Shaping a minibinder for single-stranded DNA-binding protein

How can a small protein match a surface where charged, aromatic and greasy side chains sit side by side? That is the problem posed by this site on single-stranded DNA-binding protein, a stretch of strands and loops against which a 65-residue minibinder lays two helices. Every structure and binding effect described here is inferred by computation, and none has been measured.

Target sequence: MINTTVFTGRVTKALEVRQTSNGKSVGSVNLAVNRNFKNQDGNYDADFPMLQFWGKMADNFAKYTSKGSLVGIEGRLQTRNYEDKNGNRVYVTEIVVNNFTLLDSKNNNNQSNNSNPFENPSAPTNNTGEPEISDDDLPF

Starting binder: SRAAAIRRLDRRLTVLMRELKALLDRIDRAEREGADPDEVVAAMRRYNEVKGMFKEAYDAEMALR

Backbone model:
Amino acid sequence: MINTTVFTGRVTKALEVRQTSNGKSVGSVNLAVNRNFKNQDGNYDADFPMLQFWGKMADNFAKYTSKGSLVGIEGRLQTRNYEDKNGNRVYVTEIVVNNFTLLDSKNNNNQSNNSNPFENPSAPTNNTGEPEISDDDLPF
Amino acid sequence: SRAAAIRRLDRRLTVLMRELKALLDRIDRAEREGADPDEVVAAMRRYNEVKGMFKEAYDAEMALR
């Protein structure tokens, strides 16, 4: 069965890793994923998928990312649900991360460092895709 | 001030993230151990509520930056 999710987004807080009773690393953090279309008010809403990291993946993510890091995430959807005594069903949805890719670095706009080829060097710092225009255009 | 507001929101995000993690641990334990269904649902409802609060605080902080 196919269950694959792919996101590009920004890390909302540094991943804090803890150990389970089995000694396995685990960590959770929301990713801020902007939609690629404007809402009724002309703004881009964001989705906040909860990412779960296990084992070495958790350790590596915490080591190489921080708040604001731009990352690519590949993982799988996990949904849980329970029915209360009134018959109302409650859902919790998470993404179990299989892989991540750093898309932002100290030289993310540069060409002189032999930058990661996944970046677009032809228009890296212009206002075309940068959110600064959106921030400057918003009154608050 | 703007800087003070950002610091306040950042503290709030930290608290909310800690609560989210604690709620996930409660849900995981309850599912493993077969806890009272009403307690599991309550934890799941709170989890979803706190996710909403986190989104609001994050959006507010980004609007100030």

Each mutant is made from the best design so far and compared with it. Edited positions always belong to the binder.

Problem: What follows from P to I at position 37, K to Y at position 51 and E to Q at position 61, all in helix 2?

Solution: The mutant is predicted to bind worse. Originally, binder P37 rests on target Y82, K51 grazes target F48 and T93, and E61 forms a salt bridge with target K67. Neutralizing that bridge may hurt, but the mutant has no reliable pose and the edits cannot be separated.

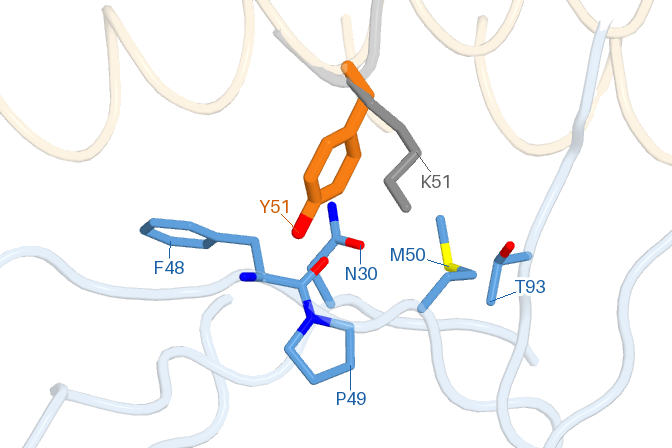
K to Y at position 51 on the earlier pose, old side chain gray and new orange, with target F48 and T93 in blue. These views use one predicted model apiece and draw its polar contacts as dashes; the text follows the consensus of the predictions, so the two can differ.

Problem: How do K to R at position 55 and Y to R at position 58 affect helix 2?

Solution: They bring a predicted loss. Both original residues lie against target F48, and binder Y58 also meets target T12 and A32. Arginine may replace the aromatic ring poorly, though the new contacts are uncertain.

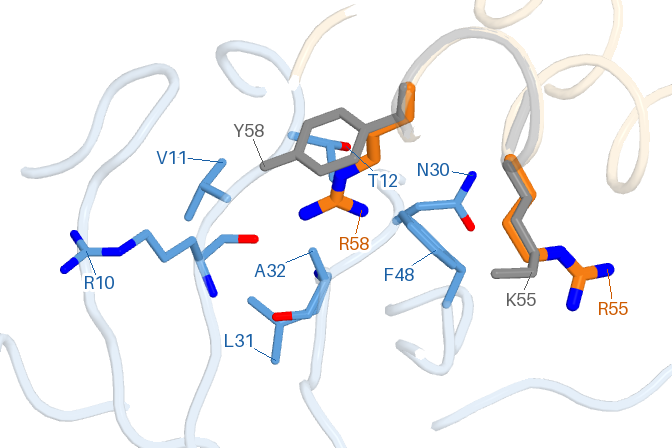
K to R at position 55 and Y to R at position 58 on the earlier pose, with target T12, A32 and F48.

Problem: What does K to V at position 21, in helix 1, do alone?

Solution: This mutant is expected to be a weaker binder. The lysine sits against target S28. The valine cannot be placed with confidence, so contacts leave the result unexplained.

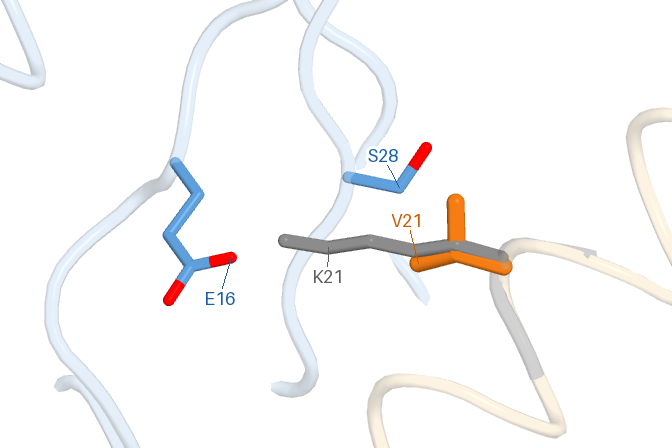
K to V at position 21 on the earlier pose, with target E16 and S28.

Problem: What if helix 2 takes V to A at position 40, E to M at position 61 and A to E at position 63?

Solution: The modelled interface deteriorates. Alanine offers target Y82 less surface than valine, and methionine cannot keep the salt bridge to target K67. Binder A63 has no steady partner to lose. Without a dependable pose, these explanations remain tentative.

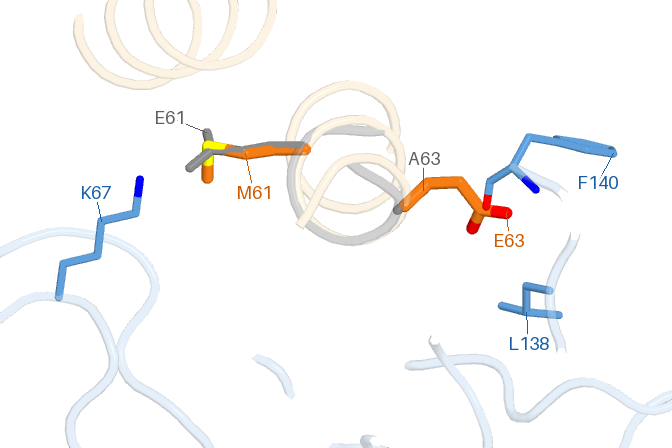
E to M at position 61 and A to E at position 63 on the earlier pose, with target K67, L138 and F140.

Problem: What comes of L to E at position 13 and L to Q at position 20, both in helix 1?

Solution: The result is a large predicted gain. Where leucine only brushes target K13 and K67, binder E13 lies against the first and forms a salt bridge with the second. Binder Q20 keeps the contact with target M50 and adds a hydrogen bond to target N30. Both seem to supply polar partners that leucine cannot, although their shares are unknown. Both edits are carried forward.

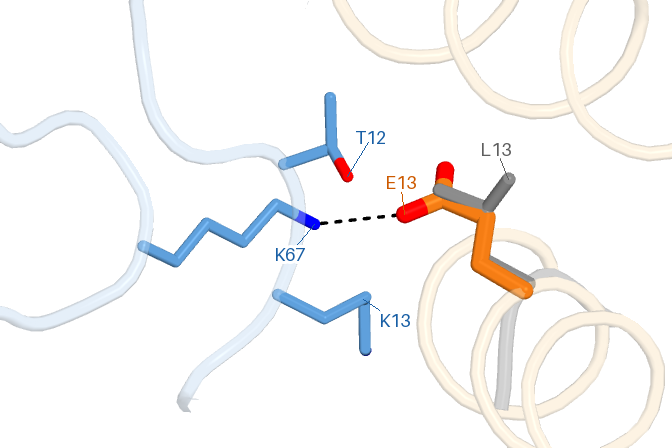
L to E at position 13, with target T12, K13 and K67.

Problem: How does the binder fare with I to T at position 27 in helix 1 and K to R at position 51 in helix 2?

Solution: It is predicted to bind far worse. Position 27 hardly reaches target R80 either way. Binder K51 now donates a hydrogen bond to the backbone of target F48, whereas arginine only skims target N30 and F48. Binder M44 also loses target R80. Either loss could contribute.

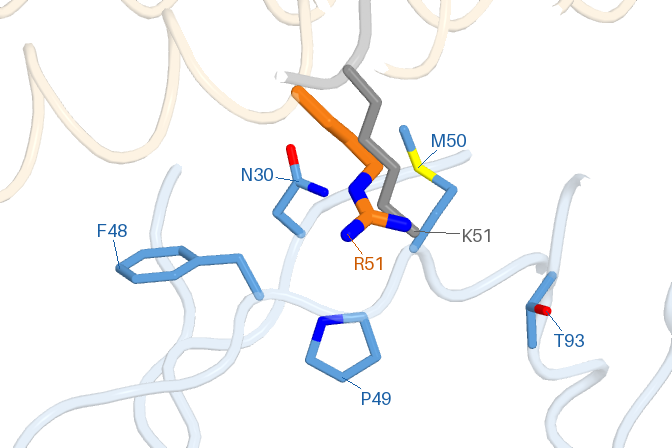
K to R at position 51, with target N30 and F48.

Problem: What happens with L to Y at position 24, E to D at position 31 and D to P at position 59?

Solution: There is a large predicted loss, with no trustworthy pose. In helix 1, L24 sits against target M50 and E94, while E31 pairs with target R80 and touches target Y82. Tyrosine may crowd the first site and the shorter aspartate may miss the second. Binder D59 scarcely meets target F48, but proline there could distort helix 2.

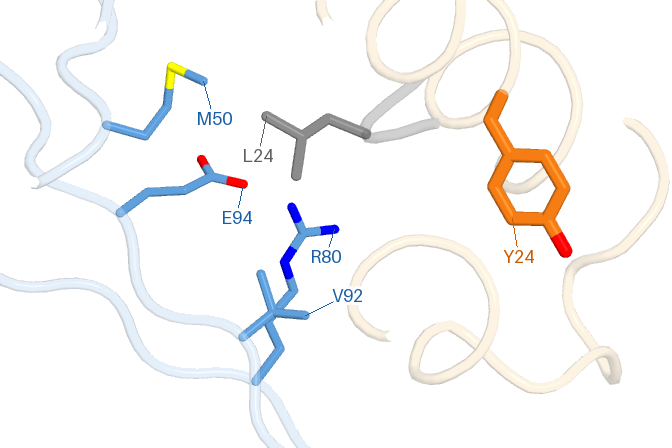
L to Y at position 24 on the earlier pose, with target M50 and E94.

Problem: What if helix 1 takes E to Y at position 13 and D to F at position 28?

Solution: The mutant is expected to be a much weaker binder. The original acids form salt bridges with target K67 and R80, respectively. The new pose is uncertain, but neither ring supplies a negative charge, which plausibly accounts for the drop.

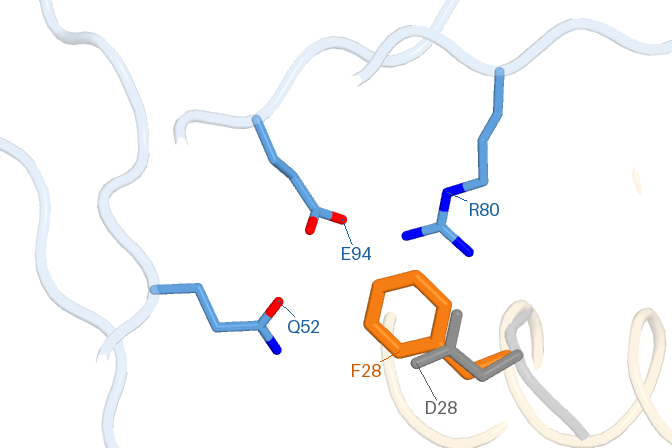
D to F at position 28 on the earlier pose, with target R80 and E94.

Problem: What does K to V at position 21 do with binder E13 and Q20 present?

Solution: This time it is predicted to bind better, and the edit is kept. Lysine contacts target S28, whereas valine meets target R18 as well. Binder D25 also settles against target R18, and binder R18 against target E16. Removing a positive charge near an arginine may help, but the opposite result in the starting design suggests that any benefit depends on the surrounding binder residues.

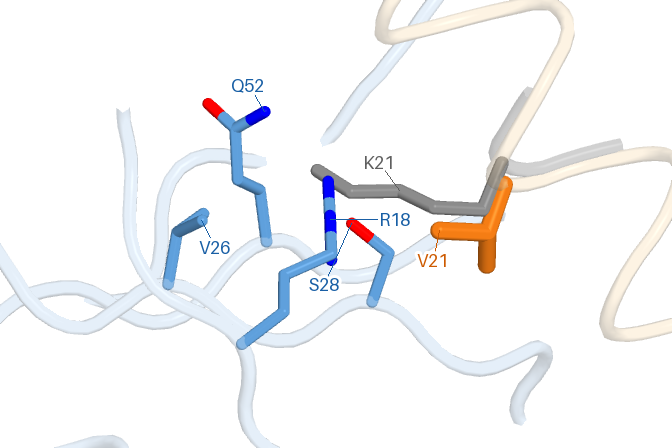
K to V at position 21, with target R18 and S28.

Problem: What is the effect of E to F at position 13 alone?

Solution: The modelled interface deteriorates sharply. Glutamate engages target K13 and K67, while phenylalanine merely grazes the latter. Other helix 1 contacts also go, including a backbone hydrogen bond between binder D10 and target K13. This single edit supports a preference for an acid beside these lysines.

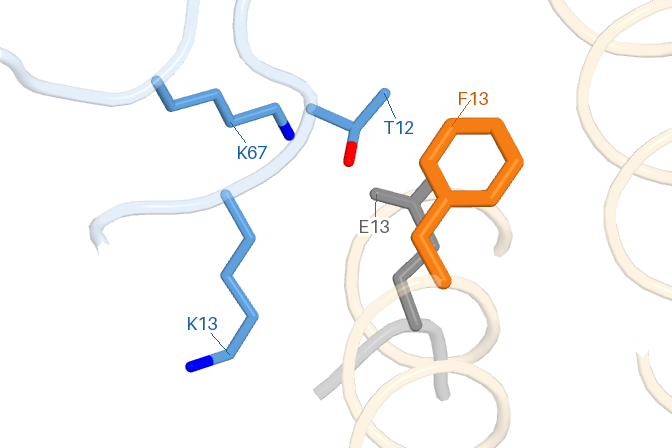
E to F at position 13, with target K13 and K67.

Problem: How does Y to Q at position 47, in helix 2, compare?

Solution: It is predicted to bind far worse. Tyrosine covers target M50 and V92, but glutamine makes only glancing contact with target M50 and E94. Binder V21 and L24 pick up target V26, while binder Q20 loses its hydrogen bond to target N30. The ring probably helps seat both helices.

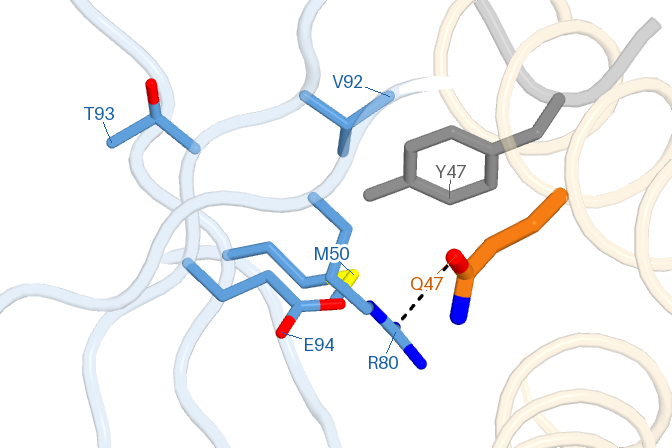
Y to Q at position 47, with target M50, V92 and E94.

Problem: What if helix 2 takes V to I at position 40, K to H at position 51 and D to Q at position 59?

Solution: The modelled interface improves, and all three edits are carried forward. Isoleucine keeps the contact with target Y82. Histidine gives up the hydrogen bond to the backbone of target F48, while glutamine rests against that residue, which aspartate only brushes. Better packing may outweigh the lost bond, but no edit can take sole credit.

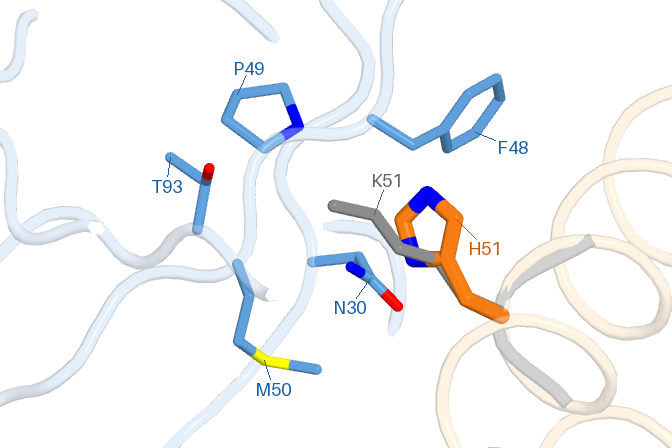
K to H at position 51, with target N30 and F48.

Problem: What follows from V to A at position 41, Y to R at position 47 and Q to A at position 59, all in helix 2?

Solution: A weaker binder is expected. Binder A41 retains target Y82, D84 and V90, but A59 lets go of target F48. Binder R47 trades packing against target M50 and V92 for a salt bridge to target E94. It also lies near the like charge of target R80, which loses its bridge to binder D28. The new pairing may not repay these costs.

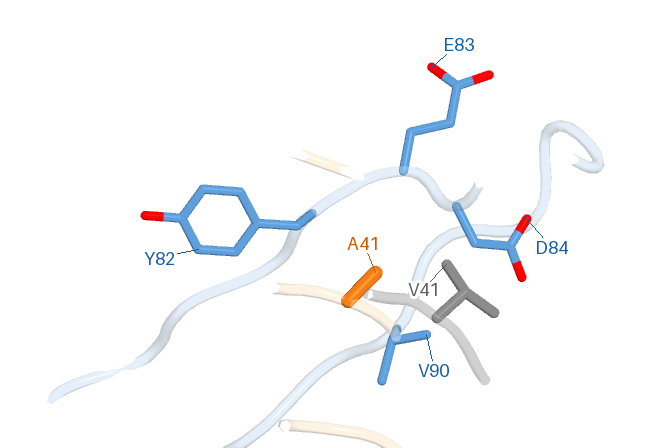
V to A at position 41, with target Y82, D84 and V90.

Problem: What comes of E to Q at position 13 and Q to Y at position 20?

Solution: A large loss is predicted. Binder Q13 still touches target K13 but lacks the salt bridge to target K67. Binder Y20 meets target S28 and M50 without the hydrogen bond to target N30. A new bridge from binder D36 to target K85 apparently cannot compensate.

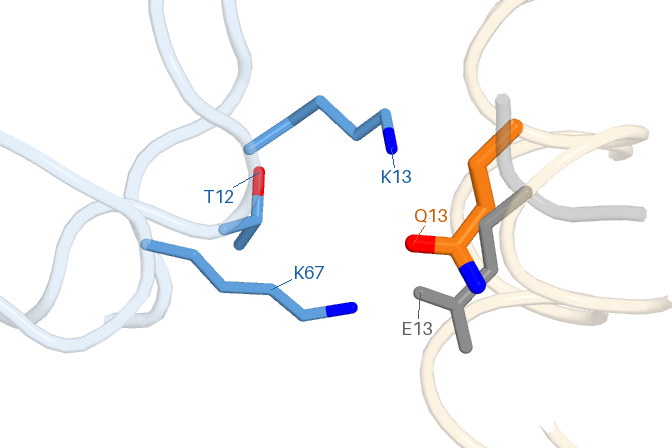
E to Q at position 13, with target K13 and K67.

Problem: How does the binder fare with D to V at position 28 in helix 1 and R to L at position 45 in helix 2?

Solution: Predicted binding is about the same, and the edits are not kept. Salt bridges to target R80 and D84 disappear, although leucine still meets target V90 and binder E31 gains packing against target R80. These two bridges seem replaceable in this setting.

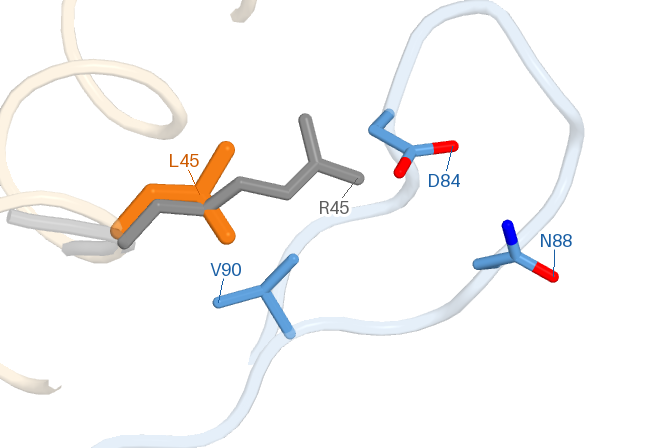
R to L at position 45, with target D84 and V90.

Problem: What happens with E to L at position 31, R to V at position 45 and K to E at position 55?

Solution: The mutant is expected to be a far weaker binder. Beforehand, binder E31 engages target R80 and Y82, R45 meets target D84 and V90, and K55 lies against target F48. Afterwards the pose shifts, and none of the replacements holds a steady contact. Removing supports from both helices together may unseat the binder.

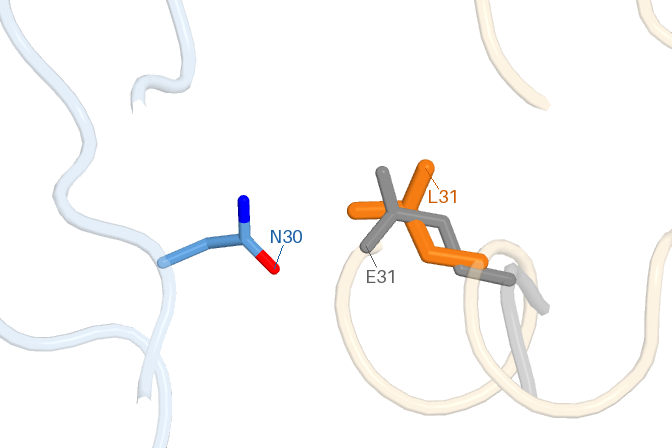
E to L at position 31, with the old binder laid onto the new pose and target N30 drawn.

The best design overall carries E13, Q20, V21, I40, H51 and Q59, and is predicted to bind far better than the start.

Final binder: SRAAAIRRLDRRETVLMREQVALLDRIDRAEREGADPDEIVAAMRRYNEVHGMFKEAYQAEMALR

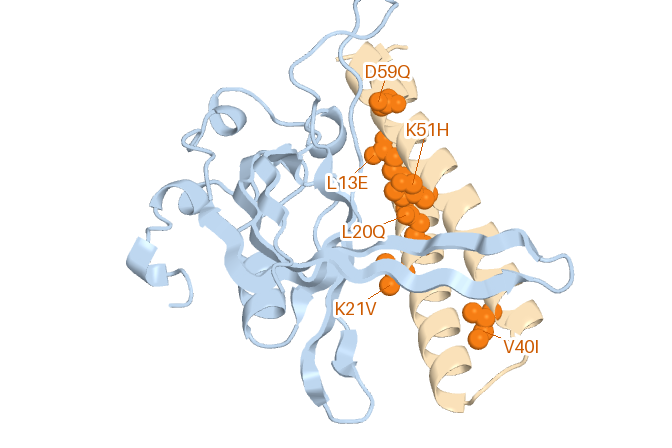
The final complex, with the target pale blue, the binder pale orange and side chains that differ from the start as orange spheres.

On helix 1, the predictions favor polar partners: glutamate at position 13 beside target K13 and K67, and glutamine at 20 for target N30 and M50. With those present, they prefer valine to lysine at 21. On helix 2, they favor an aromatic ring at 47 over target M50 and V92, and the combination of I40, H51 and Q59.

The modelled interface also rests on binder M17 and M44, which are never varied. Acids at binder positions 31 and 61, facing target R80 and K67, and tyrosine at 58 against target F48 look worth keeping, though only combined edits test them.

The predictions argue against hydrophobic or aromatic residues at 13, against giving up the ring at 47, and against stripping several charged contacts along with their packing. They favor matching charge to the target's lysines while keeping its hydrophobic patches covered.